# Designing a minibinder for CheW

The target is chemotaxis protein CheW from a Deltaproteobacteria bacterium.

Target sequence: MYITFYCGNFLFALPVADVMEIKRSFPITHVPKGPSYVEGIINLRGQIITAIHLAKRIGLVSYDDKKDYYHIIIKTSEEPVSILVEEIGEVISINEKDMEPVPEHLEGMDIKYIKNISKLYDNKLIIILDSDAIQQ

Starting binder: NEEEELKKAIEKAVKALQEVLKEARKKLKGSKDYDEIIMKAINLLRELENAKSPDGIRKALKEIIKFIKTLKKMIEELEQ

Predicted complex (target, then binder):
């Protein structure tokens, strides 16, 4: 089972098992001298979580620089992180046979953050993120 | 057999949940109500995926079916 979400006019997905929480408009504390893709930190019930701007992290050229993002708090093999995305999509089923390897070039993204792609739903490209690569 | 029955029950409940969530998104997208609905659905599906025993799976399915009924009632009231 996968949850889909929108960022930079692309449709992304993560396994439901990787999702801890979804929050809208959660306060971010800015941290100085971090990487450009780090918006800051959030305090989730006493836990400090890094907030990552997804579009910046994966190298998207065009994205909506609006202030009202969604946080998807995700599990990784190490520390949880928050990814900032533009809109929450749907819960969908994707079978392994309907997954394709990531091509060497994909719409100007840095493909090291992408685990798989799928084209099965609505003739749209679904981009499955690598949560561990995002966190690193 | 019991394993096959349980697998079919999972598939049916998940499909029904996906259908009602599509309808909820259509009517409530961008609202706090939808944000809470999708997070509850994610939590229920994660619990179903993590369940290791037949009894654990049945318990998780019961919660999913209860949630589907709640969502259907909510959607019907919005159409009034």
């Amino acid at each position: 089972m996968y949850i889909t979400f929108y960022c930079g006019n692309f449709l992304f997905a993560l396994p439901v098992a990787d999702v801890m929480e979804i929050k809208r408009s959660f306060p971010i504390t800015h941290v100085p001298k971090g990487p450009s893709y780090v918006e800051g930190i959030i305090n989730l019930r006493g836990q400090i979580i890094t907030a990552i701007h997804l579009a910046k992290r994966i190298g998207l050229v065009s994205y909506d620089d609006k202030k009202d993002y969604y946080h998807i708090i995700i599990k990784t093999s190490e520390e949880p992180v928050s990814i900032l995305v533009e809109e929450i999509g749907e819960v969908i089923s994707i079978n392994e046979k309907d997954m394709e390897p990531v091509p060497e070039h994909l719409e100007g993204m840095d493909i090291k953050y992408i685990k798989n792609i799928s084209k099965l739903y609505d003739n749209k490209l679904i981009i499955i993120l690598d949560s561990d690569a995002i966190q690193q | 057999n019991e394993e096959e029955e349980l697998k079919k029950a999972i598939e049916k409940a998940v499909k029904a949940l996906q259908e009602v969530l599509k309808e909820a998104r259509k009517k409530l997208k961008g609202s706090k109500d939808y944000d809470e609905i999708i997070m509850k659905a994610i939590n229920l599906l994660r619990e179903l995926e993590n369940a290791k025993s037949p009894d654990g799976i049945r318990k998780a399915l019961k919660e999913i079916i209860k949630f589907i009924k709640t969502l259907k009632k909510m959607i019907e009231e919005l159409e009034q």

All structures and binding changes here are computed predictions, not measurements.

## 1. R25→K, K29→F, S31→D, L45→I

The starting binder is our reference, the design to beat. Its R25 and K29 form salt bridges with target E87, S31 grazes target R24, and L45 rests on target V91. Would this mutant outcompete the reference?

No, it is predicted to lose. I45 reaches target M1, V16 and V91, but K25 only skims the surface, and F29 and D31 make no lasting contact. Losing both salt bridges probably matters, though no change is tested alone.

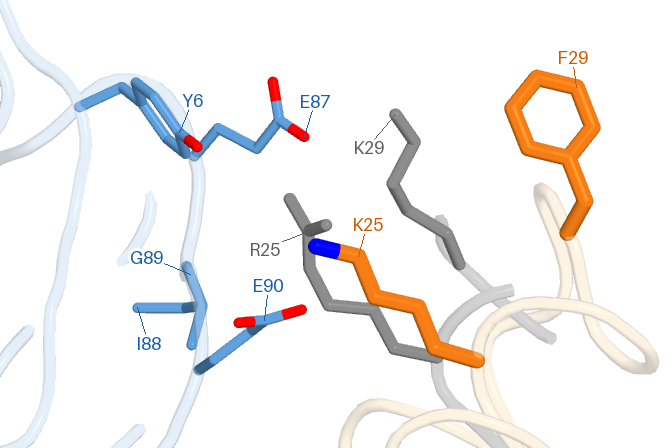
R25→K and K29→F near target E87 to E90, with old side chains gray, new ones orange and target residues blue. Only one of the repeated predictions is pictured each time, with dashes for its possible hydrogen bonds; the discussion ignores those that don't recur across predictions.

## 2. G30→S

The backbone of binder G30, in the loop between the helices, hydrogen-bonds to target R24. Is serine a good idea or a bad one?

A bad one, as predicted binding drops. S30 has no steady partner. Glycine permits unusual backbone angles, which this bond may require.

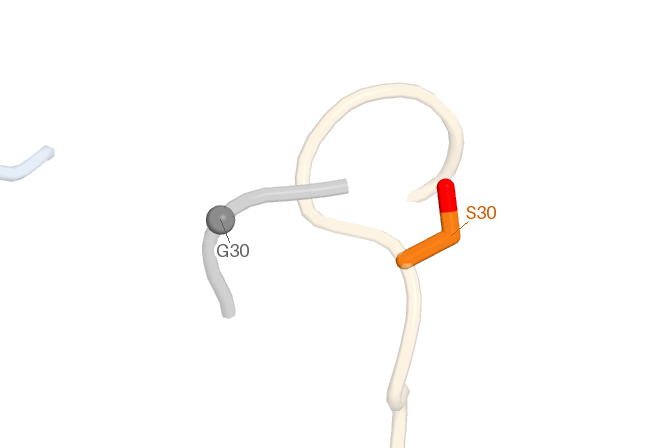
G30→S, with the old binder laid onto the new pose and no target residue close enough to draw.

## 3. Q18→M

Binder Q18 lies against target M1 and hydrogen-bonds to target S93. What does methionine do to complex formation?

The complex is predicted to be disfavoured. M18 touches target M1, V91 and I92, but the added packing apparently cannot repay the lost hydrogen bond.

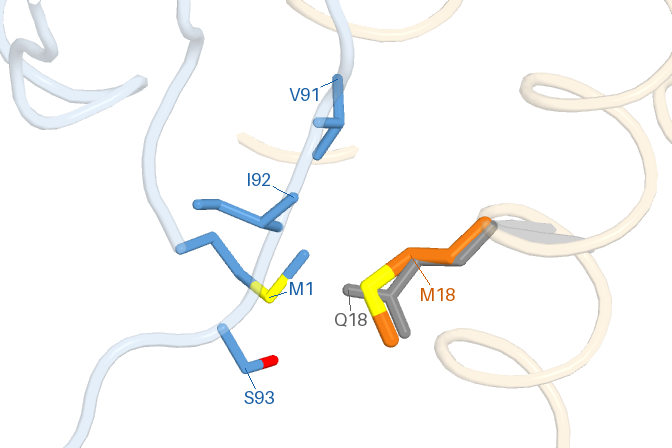
Q18→M beside target M1, V91, I92 and S93.

## 4. K29→R

Binder K29 leans on target E87 and pairs with its charge. How does arginine stack up?

Roughly level in predicted binding, so the reference stays. R29 keeps the salt bridge, suggesting that either positive side chain serves.

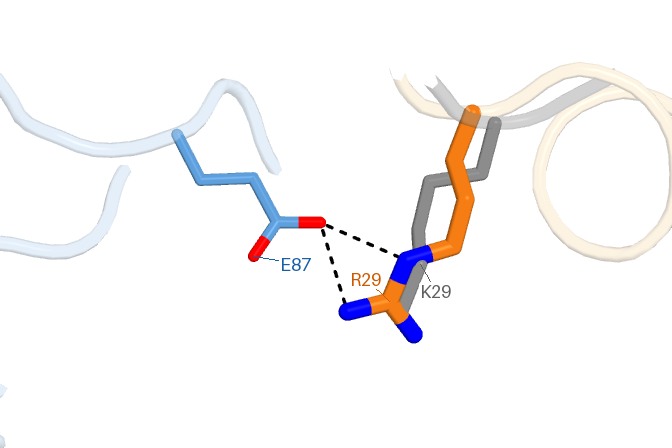
K29→R beside target E87.

## 5. Q18→Y, M39→N, I42→M, R46→M

Binder Q18 meets target M1 and S93. On the second helix, M39 covers target E21 and I22, I42 covers I3 and V19, and R46 contacts A17 and the V19 backbone. Could this mutant beat the reference?

No, it is expected to lose badly. The model cannot place it reliably, so there are no new contacts to interpret and no single change to blame.

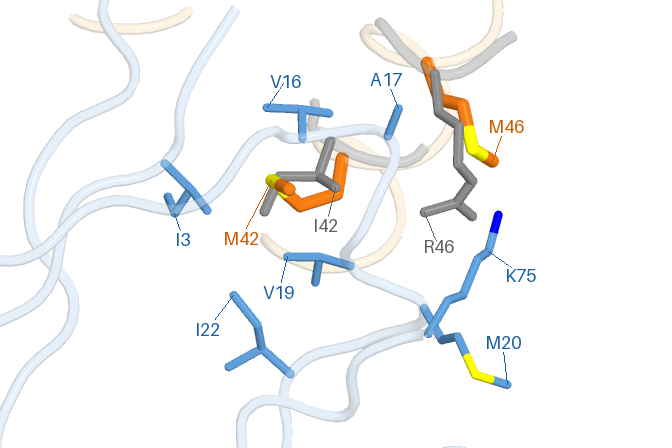
I42→M and R46→M near target I3, V16, A17, V19 and I22.

## 6. G30→D, M39→F, I42→G, R46→K

Binder G30 bonds to target R24, while M39, I42 and R46 cover the patch around target V19 and I22. Do these changes help or hurt?

They hurt: predicted binding falls sharply, and no dependable pose emerges. Glycine at 42 removes a hydrophobic side chain and tends to weaken helices, which may contribute.

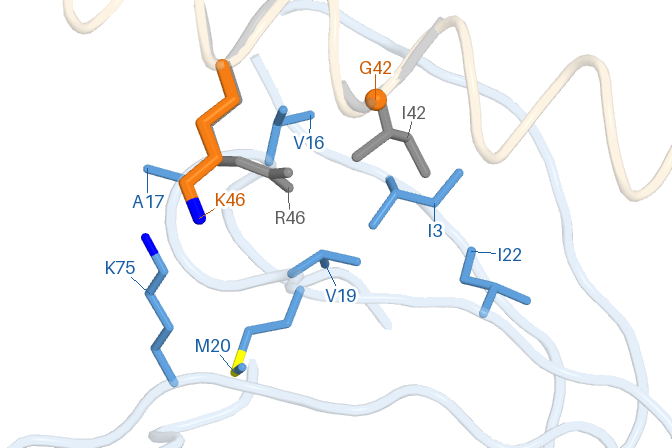
R46→K and I42→G near target I3, A17 and V19, with the mutant laid onto the earlier design's pose.

## 7. V14→M, R25→H, G30→K, E49→Y

Binder V14 and E49 contact target M1, R25 holds target E87 and G89, and G30 bonds to target R24. What happens to the complex?

Its formation is predicted to be strongly disfavoured, and its geometry is uncertain. Histidine, shorter than arginine and mostly uncharged, may fail to hold E87, but it is only one suspect.

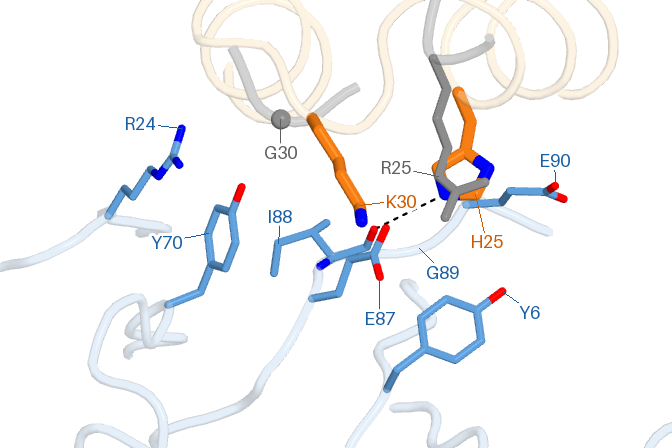
R25→H and G30→K near target R24, E87 and G89.

## 8. L21→F, K22→R, Y34→F, E49→W

Binder L21 and K22 rest on target V91 and E90. Binder Y34 and E49 hydrogen-bond to the target backbone at G89 and M1. Where does this mutant stand against the reference?

Far behind in the prediction, with no trustworthy pose. Removing the Y34 hydroxyl and adding bulky rings could both be costly.

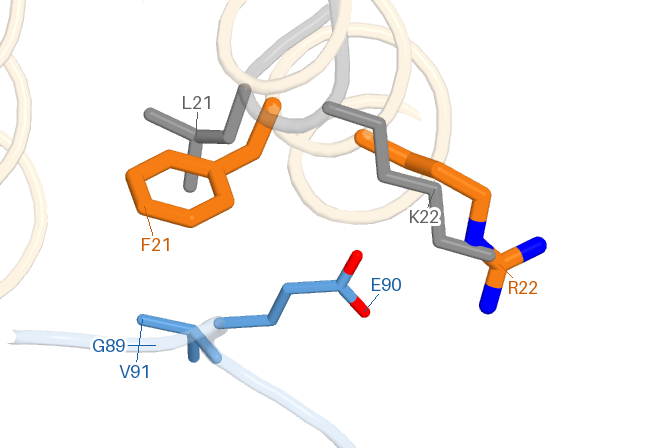
L21→F and K22→R near target G89, E90 and V91.

## 9. I38→Y

Binder I38 nestles against target I3 and I88. Would tyrosine outcompete it?

Plausibly not; the model has them evenly matched, and I38 stays. Y38 adds contacts with target I22 and V91 and bonds to the G89 backbone. However, binder Y34 loses its own bond to G89, and binder L21 leaves V91, so gains and losses seem to cancel.

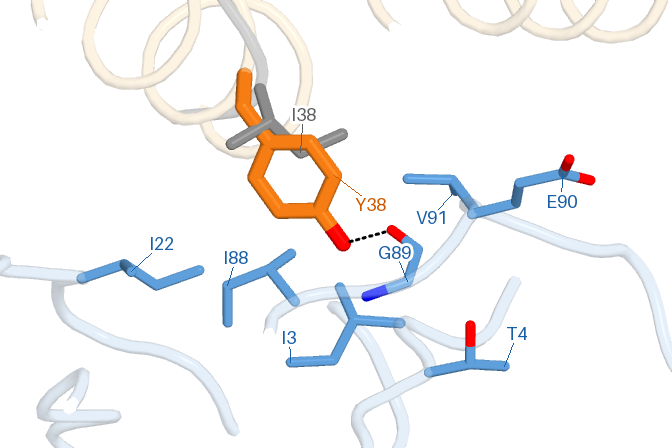
I38→Y among target I3, I22, I88, G89 and V91.

## 10. V14→A

Binder V14 touches target M1. Is alanine a good idea or a bad one?

Neither, really. Predicted binding holds steady, and V14 stays. A14 still reaches M1, although binder Q18 loses its contacts with target M1 and S93. The contacts do not explain why that costs so little.

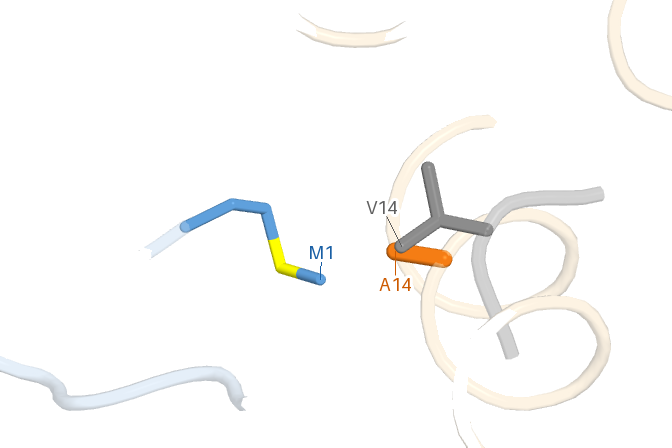
V14→A beside target M1.

## 11. D35→V

Binder D35 sits against target Y70 and hydrogen-bonds to it. How does valine affect complex formation?

The complex is predicted to be strongly favoured, and this mutant becomes the reference. V35 packs against target I22 and Y70, while binder I38 gains target V91 and binder M39 gains target V19 and M20. This site probably suits a nonpolar side chain better than a charge that must shed water to enter.

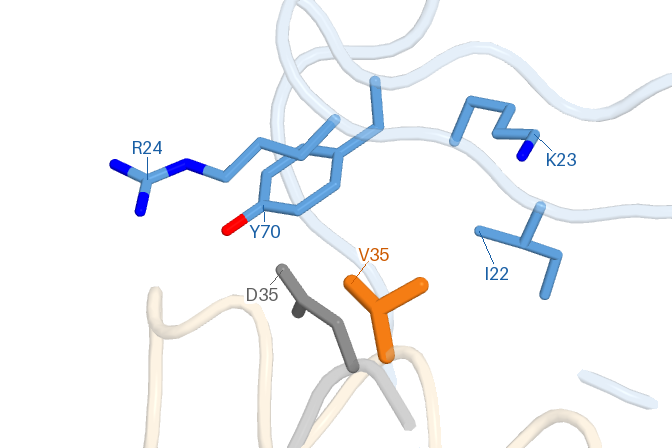
D35→V near target I22, K23, R24 and Y70.

## 12. M39→I

Binder M39 now stretches across target V19, M20, E21 and I22. How does isoleucine compare?

Its predicted binding is far behind. I39 touches only I22, and binder R25, K29 and R46 each lose a contact. A side chain that branches close to the backbone may fit poorly here.

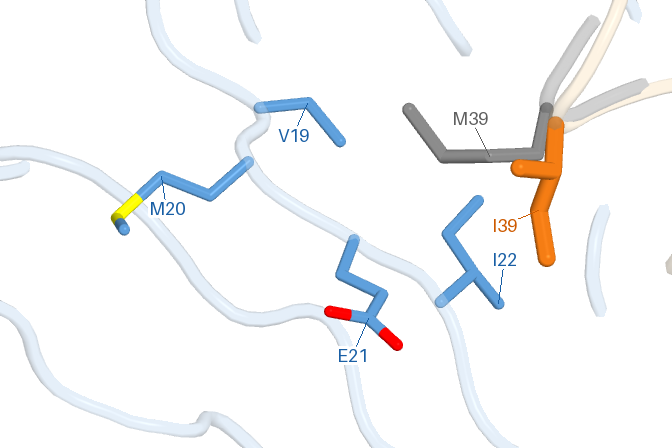
M39→I beside target V19 to I22.

## 13. K32→D, M39→N, N43→H, R46→A

Binder K32 brushes target R24, M39 spans target V19 to I22, N43 has no steady partner, and R46 bonds to the target backbone at V16 and V19. Would this mutant outcompete the reference?

Yes, it is predicted to, and all four changes carry forward into a new reference. D32 forms a salt bridge with R24, and N39 hydrogen-bonds to the I22 backbone. H43 makes no lasting contact, and A46 only grazes target V16 and A17. Turning like charges into an opposite pair plausibly helps, as may the N39 bond, but neither is isolated. M39→N also appears in mutant 5, with different companions and a very different result.

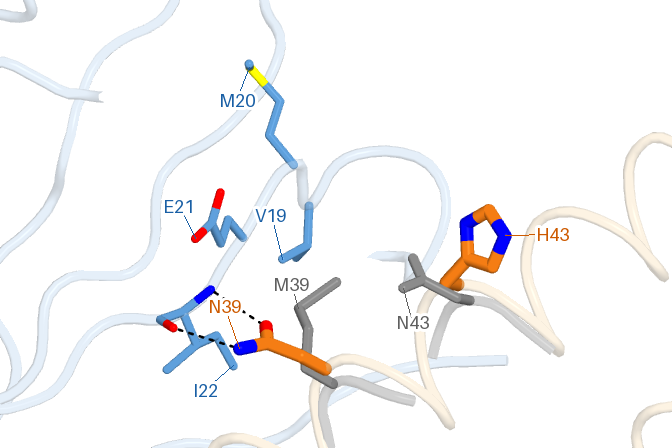
M39→N and N43→H near target V19 to I22.

## 14. Q18→I, R25→G, N39→S, A46→L

Binder Q18 bonds to target S93, R25 grips target E87, I88 and G89, N39 bonds to target I22, and A46 skims target V16 and A17. Good idea or bad?

Bad; modelled binding drops steeply. L46 settles onto V16 and A17, but I18 keeps only target M1, G25 loses its hold, and S39 hardly reaches. The combined loss of polar contacts probably outweighs the new packing.

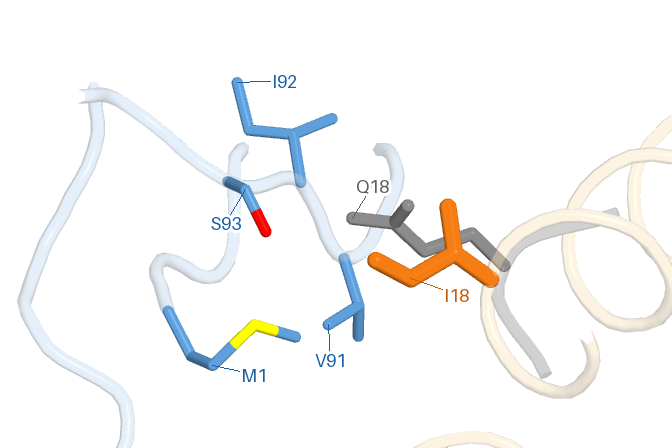
Q18→I near target M1, V91, I92 and S93.

## 15. Q18→A

Binder Q18 still contacts target M1 and S93. What does alanine do to the complex?

Its formation is predicted to be disfavoured. A18 merely brushes target V91, and binder E49 also lets go of M1. Since methionine loses here too, glutamine's combination of reach and a polar tip seems useful.

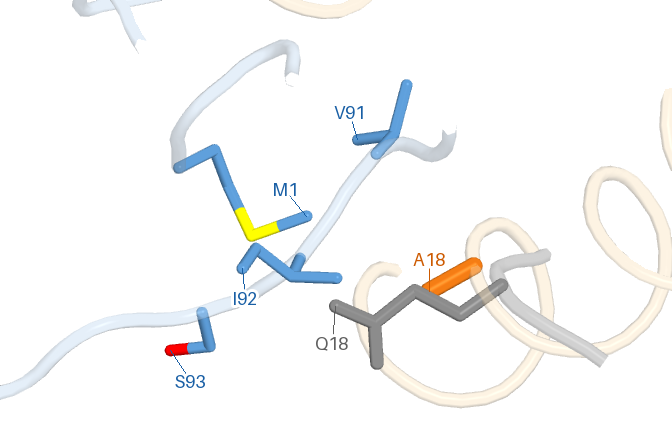
Q18→A near target M1, V91, I92 and S93.

## 16. N39→F

Binder N39 rests on target I22 and bonds to its backbone. How does phenylalanine measure up?

It falls behind in predicted binding. F39 covers target M20, E21 and I22 but cannot make that hydrogen bond. Binder V35 also loses target R24 and binder I42 loses I22, suggesting that the ring displaces its neighbours.

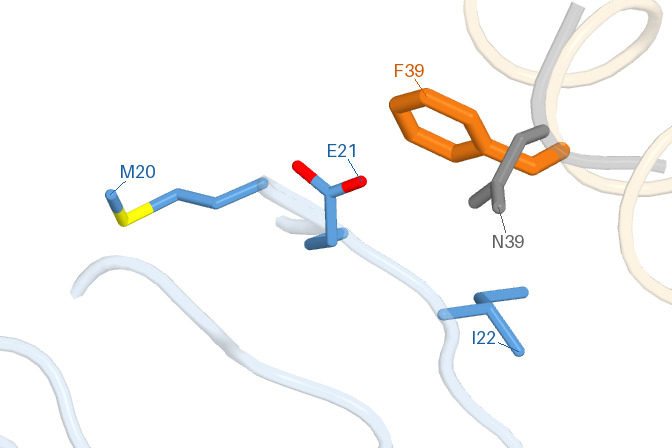
N39→F beside target M20, E21 and I22.

## What CheW wants from a binder

The best design is mutant 13, which carries K32→D, D35→V, M39→N, N43→H and R46→A. It has a confidently modelled interface and is predicted to bind far better than the start.

Final binder: NEEEELKKAIEKAVKALQEVLKEARKKLKGSDDYVEIINKAIHLLAELENAKSPDGIRKALKEIIKFIKTLKKMIEELEQ

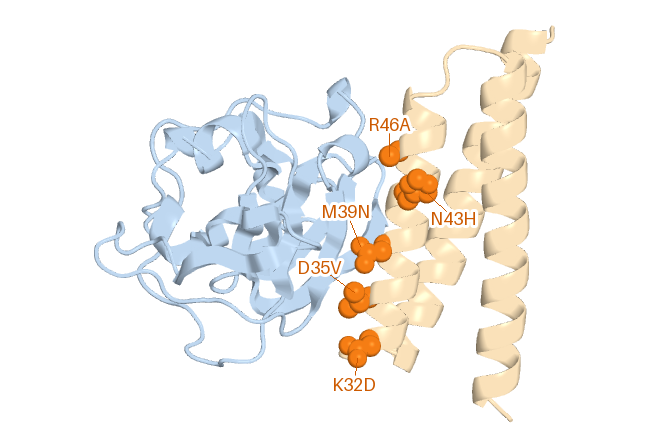
The final complex, with the target pale blue, the binder pale orange and the side chains that differ from the start as orange spheres.

The predictions favour a hydrophobic centre, with binder L21, V35, I38, I42 and L45 covering target I3, V19, I22, Y70, I88 and V91. Valine in place of aspartate at 35 is the clearest single gain.

Around that centre, they favour matched polar partners: binder R25 and a positive residue at 29 for target E87, Q18 for target S93, and glycine at 30 for the loop. Binder Y34, N39 and E49 bond to the target backbone, and D32 pairs with target R24, though their separate contributions are untested.

They argue against serine at 30, methionine or alanine at 18, isoleucine or phenylalanine at 39, and giving up several polar contacts at once. Extra bulk at 38 brings no predicted gain.